User: The target is a hydrolase from Oceanobacillus.

Target sequence: MDTHNIYYVTIDTKEIRTFSVPDNEIEFEIKATDEQVLEIKEIFSRLDKESKNAMKYIGFKPFDEWGADDERDSYKEDINNLFSIIKKLGTKDTQRKLSEMGINNS

Starting minibinder: SLRDAVEALRERVDSVYNAYPDSIYVQRLVNLMNKIEKAFDEGDYKEVEKYAIYLFNQALIIFVLSDDEKRMRKILKILGAFIGPLKELNN

The two are predicted to dock like this:
């Protein structure tokens, strides 16, 4: 039997916790196995590298040219994959939060 | 100066909030901006750096997922505020 536990995911901080942080408006509650938590952490690791690249880029060229498509596309793909997982595993409250921006409707 | 950068960032965050006050993703930007300003007023520049990084990350998320040109332009101005002193804190 796969064990599912409640986790709280915050994307701007790139964190996944066993407890809620009440002052973050964009905290996603999910039910996940340990394996699914590891998958999310791997995406966070890639996002961390990609966001640091974006920060270094902003003074170098106009930001709307960030990453000459490839690096921006990689960030967008990782973000889309992350939200897809959060939608799959998310509780009812999470589904409401995701619908407020049209996230998952590419 | 760092003060000028913090003030510019607040103005740009306020501009997107005034246009999209009901978006929880934009409300998060405002909350992070409030934390940046509190940390700055307290002289806690490590906390300024931390919350500025979180705000930058939140702006990137909105930017890549938005299909609204007006919102994207306002977010681009937020991202541009990280040129100079705020970027230097992230070294």
């Amino acid at each position: 039997m796969d064990t599912h536990n409640i986790y709280y995911v915050t994307i701007d901080t790139k964190e996944i916790r066993t407890f809620s942080v009440p002052d973050n408006e964009i905290e996603f509650e999910i039910k996940a196995t340990d394996e699914q938590v590891l998958e999310i952490k791997e995406i966070f690791s890639r996002l961390d590298k990609e966001s640091k690249n974006a920060m270094k880029y902003i003074g170098f060229k106009p930001f709307d040219e960030w990453g000459a498509d490839d690096e921006r596309d990689s960030y967008k793909e990782d973000i889309n994959n992350l939200f897809s997982i959060i939608k799959k595993l998310g509780t009812k409250d999470t589904q409401r939060k995701l619908s407020e921006m049209g996230i998952n409707n590419s | 100066s760092l003060r000028d950068a913090v003030e510019a960032l607040r103005e740009r965050v306020d501009s997107v909030y005034n246009a999209y006050p009901d978006s929880i993703y934009v409300q998060r930007l405002v909350n992070l901006m409030n934390k940046i300003e509190k940390a700055f007023d307290e002289g806690d520049y490590k906390e300024v750096e931390k919350y500025a990084i979180y705000l930058f990350n939140q702006a990137l998320i909105i930017f890549v997922l938005s299909d609204d040109e007006k919102r994207m332009r306002k977010i681009l101005k937020i991202l541009g505020a990280f040129i100079g002193p705020l970027k230097e804190l992230n070294n």

Reply: Every structure and binding effect discussed here is computed, not measured.

User: The binder's Tyr54 rests on target Thr13, Phe56 on Ala54, Met55 and Ile58, and Lys87 on Met55 and Lys56. Is Tyr54Val + Phe56Tyr + Lys87Phe bad news for predicted binding?

Reply: Yes, very bad news, so the starting design remains the current lead. The pose shifts, Val54 adds target Asp12, Tyr56 loses target Ala54, and Phe87 makes no lasting contact. Losing Lys87's hydrogen bond to the target's Lys56 backbone may contribute, but no swap can be singled out.

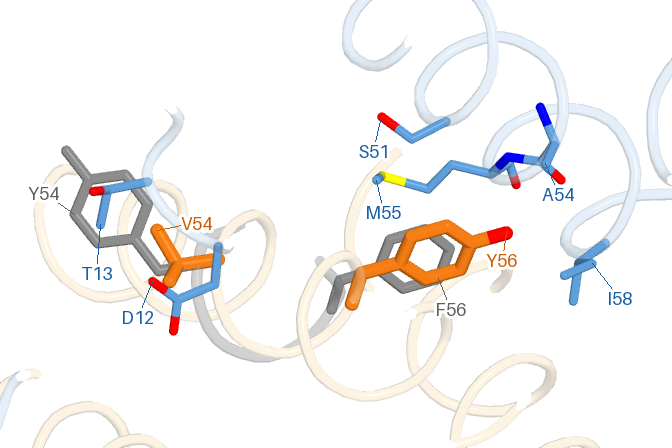
Phe56Tyr and Tyr54Val near target Asp12, Thr13, Met55 and Ile58, with old side chains gray, new ones orange and target residues blue. In every panel, a dashed line is a polar contact in that particular model; the description keeps to bonds found in a majority of the models.

User: Binder Tyr25 touches target Ile26, Met101 and Ile103 and hydrogen-bonds to the Lys97 backbone. Is Tyr25Met deleterious to binding?

Reply: No, it is predicted to be advantageous and becomes the current lead. Met25, on helix 2, keeps target Met101, while binder Phe63 and Val64 gain target Trp66. A flexible, nonpolar chain may fit this hydrophobic patch more easily than a rigid ring.

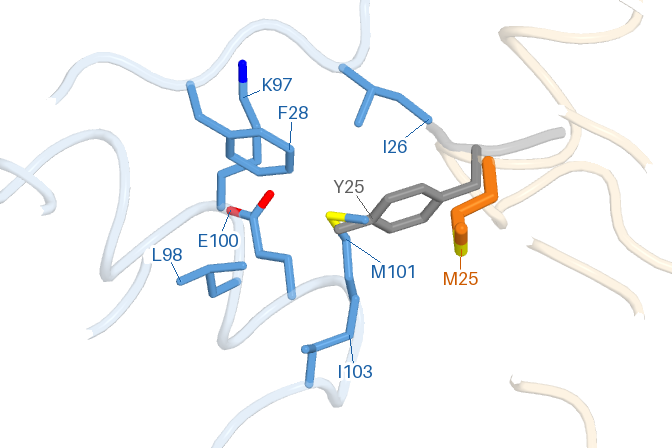
Tyr25Met near target Ile26, Lys97, Met101 and Ile103.

User: Binder Asn31 hydrogen-bonds to target Asp23 and Glu25, Gln58 grazes Asp12 and Ile26, and Arg73 has no stable partner. Label Asn31His + Gln58Met + Arg73Tyr as gain, loss or neutral.

Reply: A predicted loss, so it is dropped. His31 only brushes target Asp23, Met58 leans on Asp12, and Tyr73 stays free. The missing hydrogen bonds at position 31 are a possible cause.

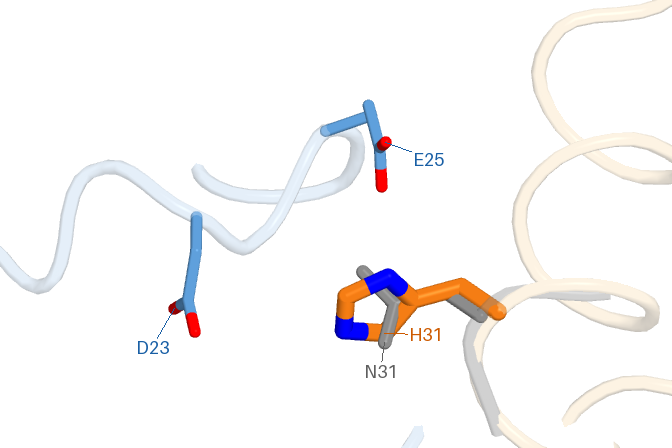
Asn31His beside target Asp23 and Glu25.

User: Binder Arg28 forms salt bridges with target Asp12 and Glu25, binder Phe63 touches Trp66, Gly67 and Arg72, and Asp4 is off the interface. With Asp4Glu + Arg28Gln + Phe63Tyr, would binding suffer?

Reply: Yes, predicted binding suffers, and the current lead stays. Gln28 hydrogen-bonds to target Asp12, Tyr63 keeps Trp66 and Arg72, and Glu4 finds no partner. Removing a positive charge between two target acids is a plausible cost, though this round does not isolate it.

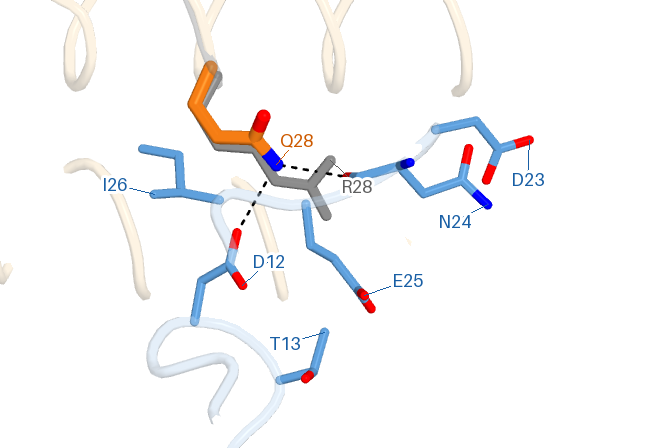
Arg28Gln near target Asp12, Glu25 and Ile26.

User: Binder Asn31 bonds to target Asp23 and Glu25, binder Phe63 lies against Trp66, Gly67 and Arg72, and Arg73 is free. Is Asn31His + Phe63Asp + Arg73Tyr stronger or weaker than the current lead?

Reply: Stronger in the predictions, and all three swaps carry forward. Asp63, on helix 3, forms a salt bridge with target Arg72, His31 hydrogen-bonds to Asp23 and Glu25, and Tyr73 meets the target's own Phe63. His31 and Tyr73 fared worse alongside Gln58Met, which suggests that the new charge pair matters, although the swaps may work together.

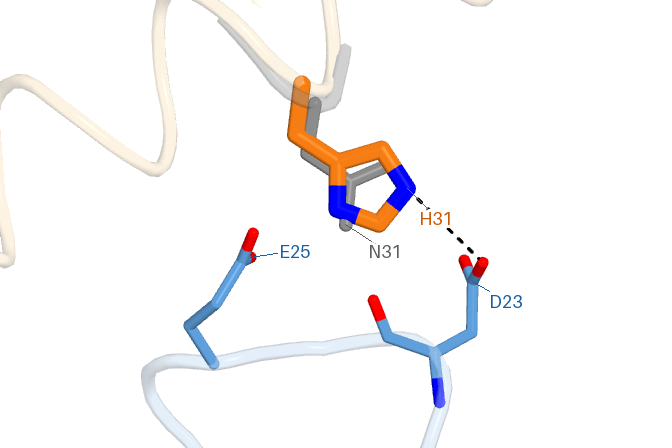
Asn31His with target Asp23 and Glu25.

User: Binder Ile24 touches target Glu25 and Met101, Arg28 pairs with Asp12 and Glu25, and Lys77 bonds to the backbone of Ile58 and Lys61. Does Ile24Val + Arg28Glu + Lys77Asp reduce binding?

Reply: Yes, it sharply reduces predicted binding and is discarded. Val24 keeps target Met101, and Asp77 bonds to the target's Phe63 backbone. Glu28 puts a negative charge beside target Asp12 and Glu25, so repulsion probably contributes.

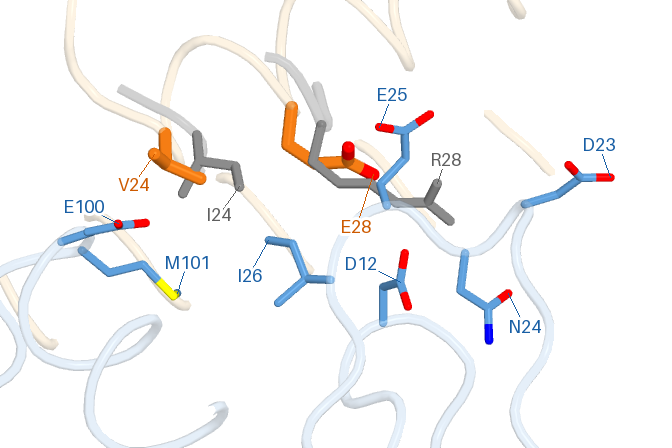
Arg28Glu and Ile24Val near target Asp12, Glu25 and Met101.

User: Besides its salt bridges, binder Arg28 hydrogen-bonds to target Asn24 and the Asp23 backbone. Is Arg28Tyr alone bad news for binding?

Reply: Yes, the prediction is far worse, and Arg28 stays. Tyr28 hydrogen-bonds to target Asp12 and lies against Asn24, Glu25 and Ile26, but the salt bridges are gone. Surface contact apparently cannot replace a positive charge among these acidic loops.

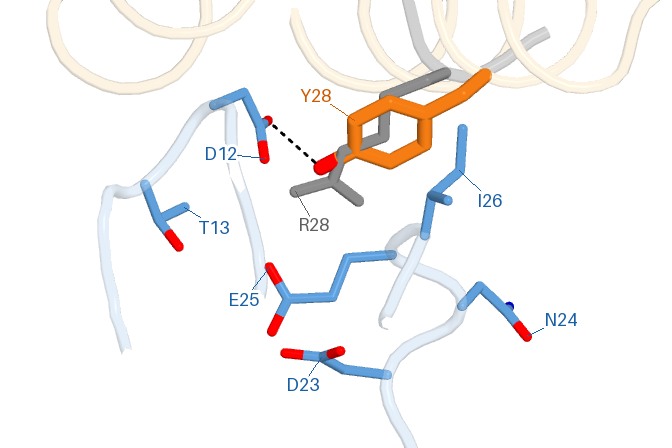
Arg28Tyr among target Asp12, Asn24, Glu25 and Ile26.

User: Binder Ile61 touches target Ile11, Ile24 meets Glu25 and Met101, and Lys77 bonds to the Ile58 and Lys61 backbone. Is Ile24Leu + Ile61Trp + Lys77Glu deleterious?

Reply: No, it is predicted to be neutral, and the current lead stands. Trp61 keeps target Ile11 and adds Ile26, Tyr75, Ile79, Phe83 and Met101. Leu24 moves to target Lys97, and Glu77 bonds to the target's Phe63 backbone. The hydrophobic pocket seems to have room for a large ring, though the other swaps could mask a benefit.

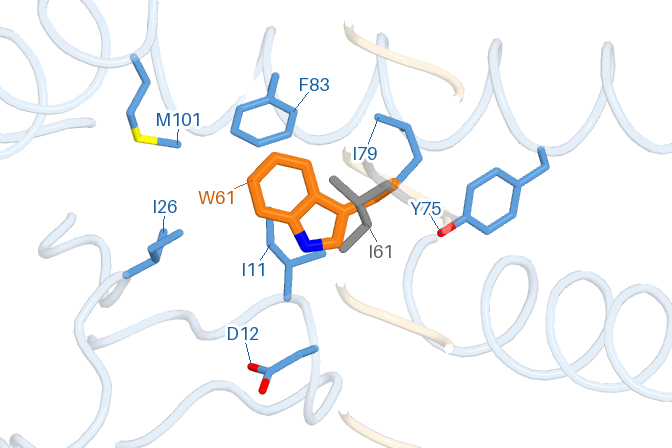
Ile61Trp among target Ile11, Tyr75, Ile79 and Phe83.

User: Binder Gln27, on helix 2, just grazes target Glu25. Is Gln27Tyr a gain, a loss or neutral?

Reply: Neutral by prediction, and not adopted. Tyr27 settles against target Glu25, but an uncharged ring beside a carboxylate probably adds little.

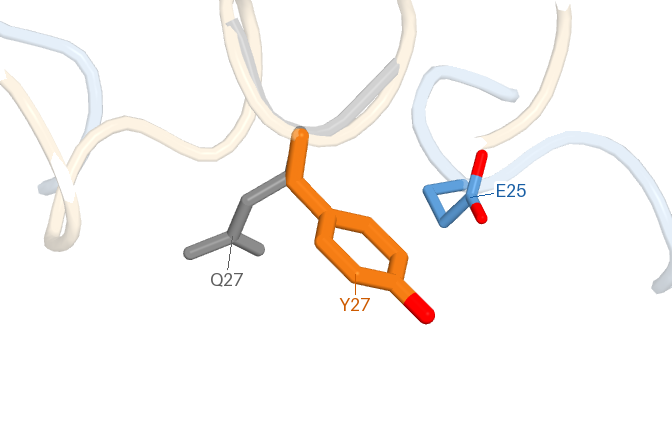
Gln27Tyr beside target Glu25.

User: Binder Ile24 contacts target Glu25 and Met101, Tyr73 contacts target Phe63, and Lys77 bonds to Ile58 and Lys61. Would binding suffer with Ile24Lys + Tyr73Lys + Lys77Gln?

Reply: No, it is expected to hold steady, leaving the current lead in place. Lys24 keeps target Met101, while Lys73 and Gln77 both touch target Phe63. Lysine's long carbon chain may stand in for nonpolar contact, and Lys77's hydrogen bonds look dispensable.

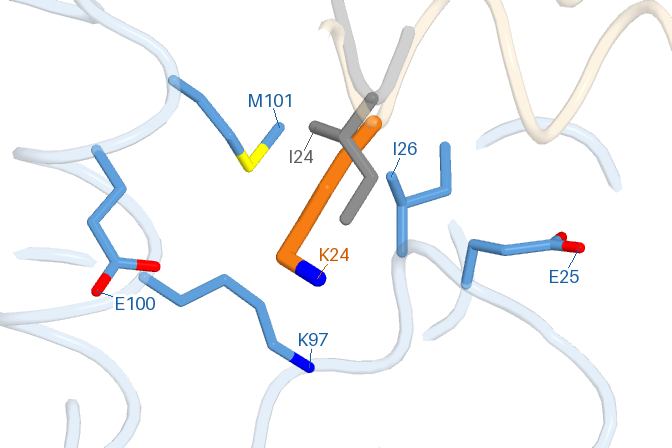
Ile24Lys near target Glu25, Glu100 and Met101.

User: Binder Asp67 sits in a loop with no lasting target contact. Is Asp67Tyr stronger or weaker than the current lead?

Reply: Much weaker, as modelled, so Asp67 stays. Tyr67 has no partner either, yet binder Ile24, Arg28 and His31 lose some packing against the target. The local contacts do not explain so large a drop.

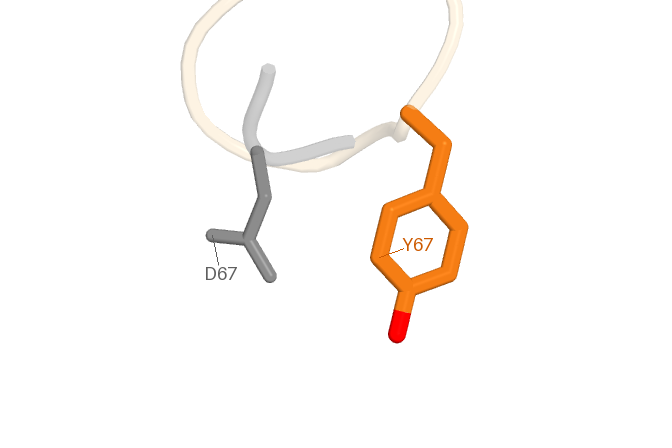
Asp67Tyr, with the old binder laid onto the new pose and no target residue close enough to draw.

User: Binder Leu65 rests on target Ile79 and Phe83, Gln58 skims Asp12 and Ile26, and Tyr73 touches target Phe63. Does Gln58Met + Leu65Gln + Tyr73Lys reduce binding?

Reply: No, predicted binding holds, and the current lead is unchanged. Gln65 keeps leucine's partners and hydrogen-bonds to target Asn80, Met58 sits against Asp12 and Ile26, and Lys73 comes free. Glutamine probably has the reach to cover the same patch.

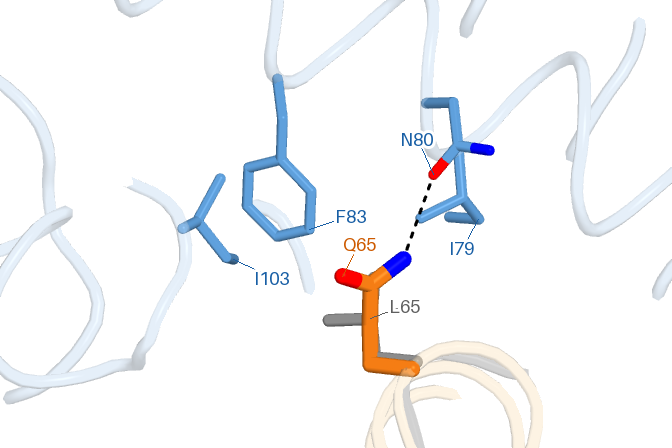
Leu65Gln near target Ile79, Asn80 and Phe83.

User: Binder Arg28 bridges target Asp12 and Glu25, His31 bonds to Asp23 and Glu25, and Tyr73 meets target Phe63. Is Arg28Lys + His31Ser + Tyr73Lys bad news for binding?

Reply: Yes, it is predicted to bind worse and is set aside. Lys28 keeps the salt bridges but lacks arginine's hydrogen bonds, Ser31 loses contact, and binder Lys35 loses its salt bridge to target Asp23. Lys73 pairs with target Asp64. The thinner polar network along helix 2 may be responsible.

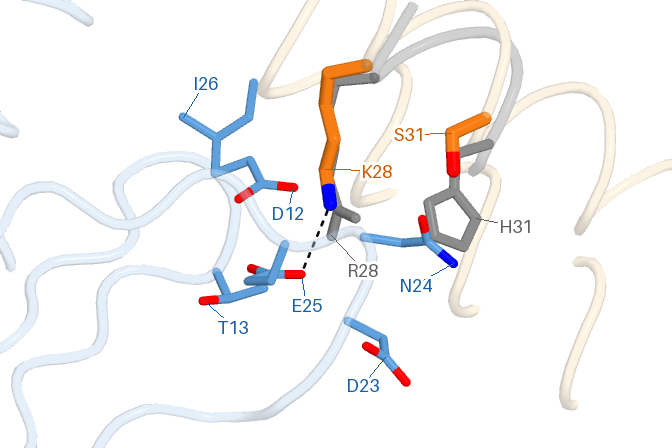
Arg28Lys and His31Ser near target Asp12, Asp23, Asn24 and Glu25.

User: Binder Arg71 is a loop residue without a stable target partner. Is Arg71Gln deleterious?

Reply: No, the computed effect is neutral, and Arg71 is retained. Gln71 also stays clear of the target, which probably explains the indifference.

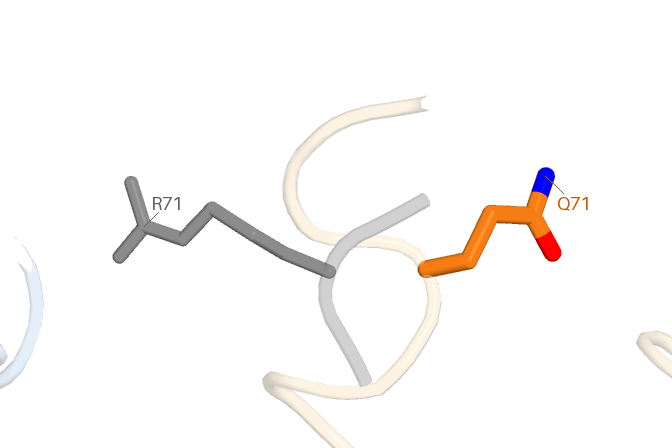
Arg71Gln, with the old binder overlaid on the new pose and no target residue near enough to show.

User: Binder Met25 touches target Ile26 and Met101, Arg28 pairs with Asp12 and Glu25, and Arg71 is free. Label Met25Gln + Arg28Tyr + Arg71Gln as gain, loss or neutral.

Reply: A large predicted loss, so nothing carries forward. Gln25 keeps only target Met101, Tyr28 again trades salt bridges for a hydrogen bond to Asp12, and Gln71 stays free. Given the single-swap rounds, Arg28Tyr could account for the drop, leaving the effect of Met25Gln unclear.

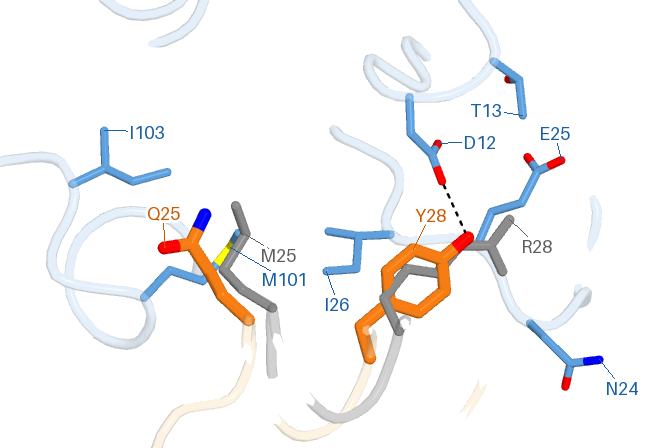
Arg28Tyr and Met25Gln near target Asp12, Glu25, Ile26 and Met101.

User: Binder Gln58 lightly contacts target Asp12 and Ile26, Leu65 covers Ile79 and Phe83, and Arg71 has no partner. Would binding suffer with Gln58Arg + Leu65Ile + Arg71Lys?

Reply: Yes, predicted binding suffers badly, and the current lead stays. Arg58 forms a salt bridge with target Asp12, Ile65 leaves Ile79 and Phe83 for Ile103, and Lys71 remains free. Isoleucine's branching near the backbone may fit poorly, or Arg58 may disturb binder Arg28, which shares Asp12. This round cannot separate the two.

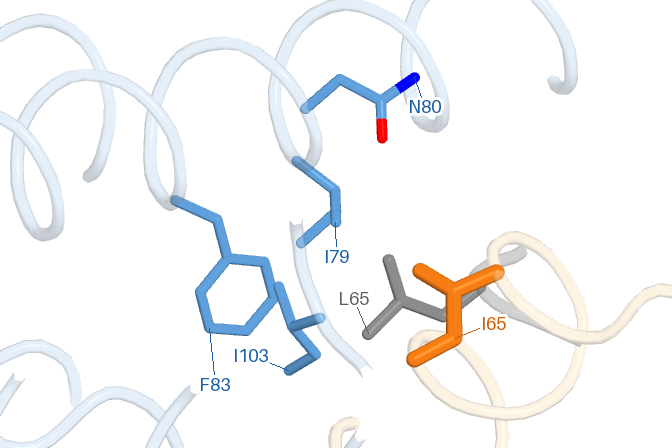
Leu65Ile near target Ile79, Phe83 and Ile103.

User: Which design comes out best overall?

Reply: The one carrying Tyr25Met + Asn31His + Phe63Asp + Arg73Tyr. It is predicted to bind far better than the start, with a confidently modelled interface.

Its sequence: SLRDAVEALRERVDSVYNAYPDSIMVQRLVHLMNKIEKAFDEGDYKEVEKYAIYLFNQALIIDVLSDDEKRMYKILKILGAFIGPLKELNN

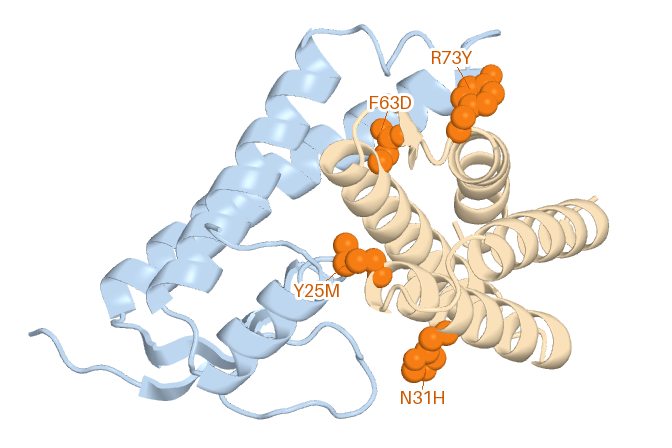
The final complex, with the target pale blue, the binder pale orange and side chains that differ from the start as orange spheres.

User: What does this target want from a binder?

Reply: The predictions favor matched charges around a hydrophobic center. On binder helix 2, the clearest preference is for Arg28, between target Asp12 and Glu25. His31 and Lys35 extend that polar network around target Asp23, while flexible Met25 suits target Met101.

Helix 3 supplies the nonpolar center: binder Phe56 lies on target Met55 and Ile58, Leu60 on Trp66 and Tyr75, Ile61 on Ile11, and Val64 and Leu65 on Ile79. Alongside them, binder Asp63 pairs with target Arg72, though it is favored only as part of a combined swap. Binder positions 24, 27, 73 and 77 appear more tolerant.

The predictions argue against an acidic or uncharged residue at binder position 28, thinning the hydrogen bonds around 28 and 31, or pulling position 65 away from target Ile79 and Phe83. They also favor Asp67 over tyrosine, even though neither holds a contact with the target.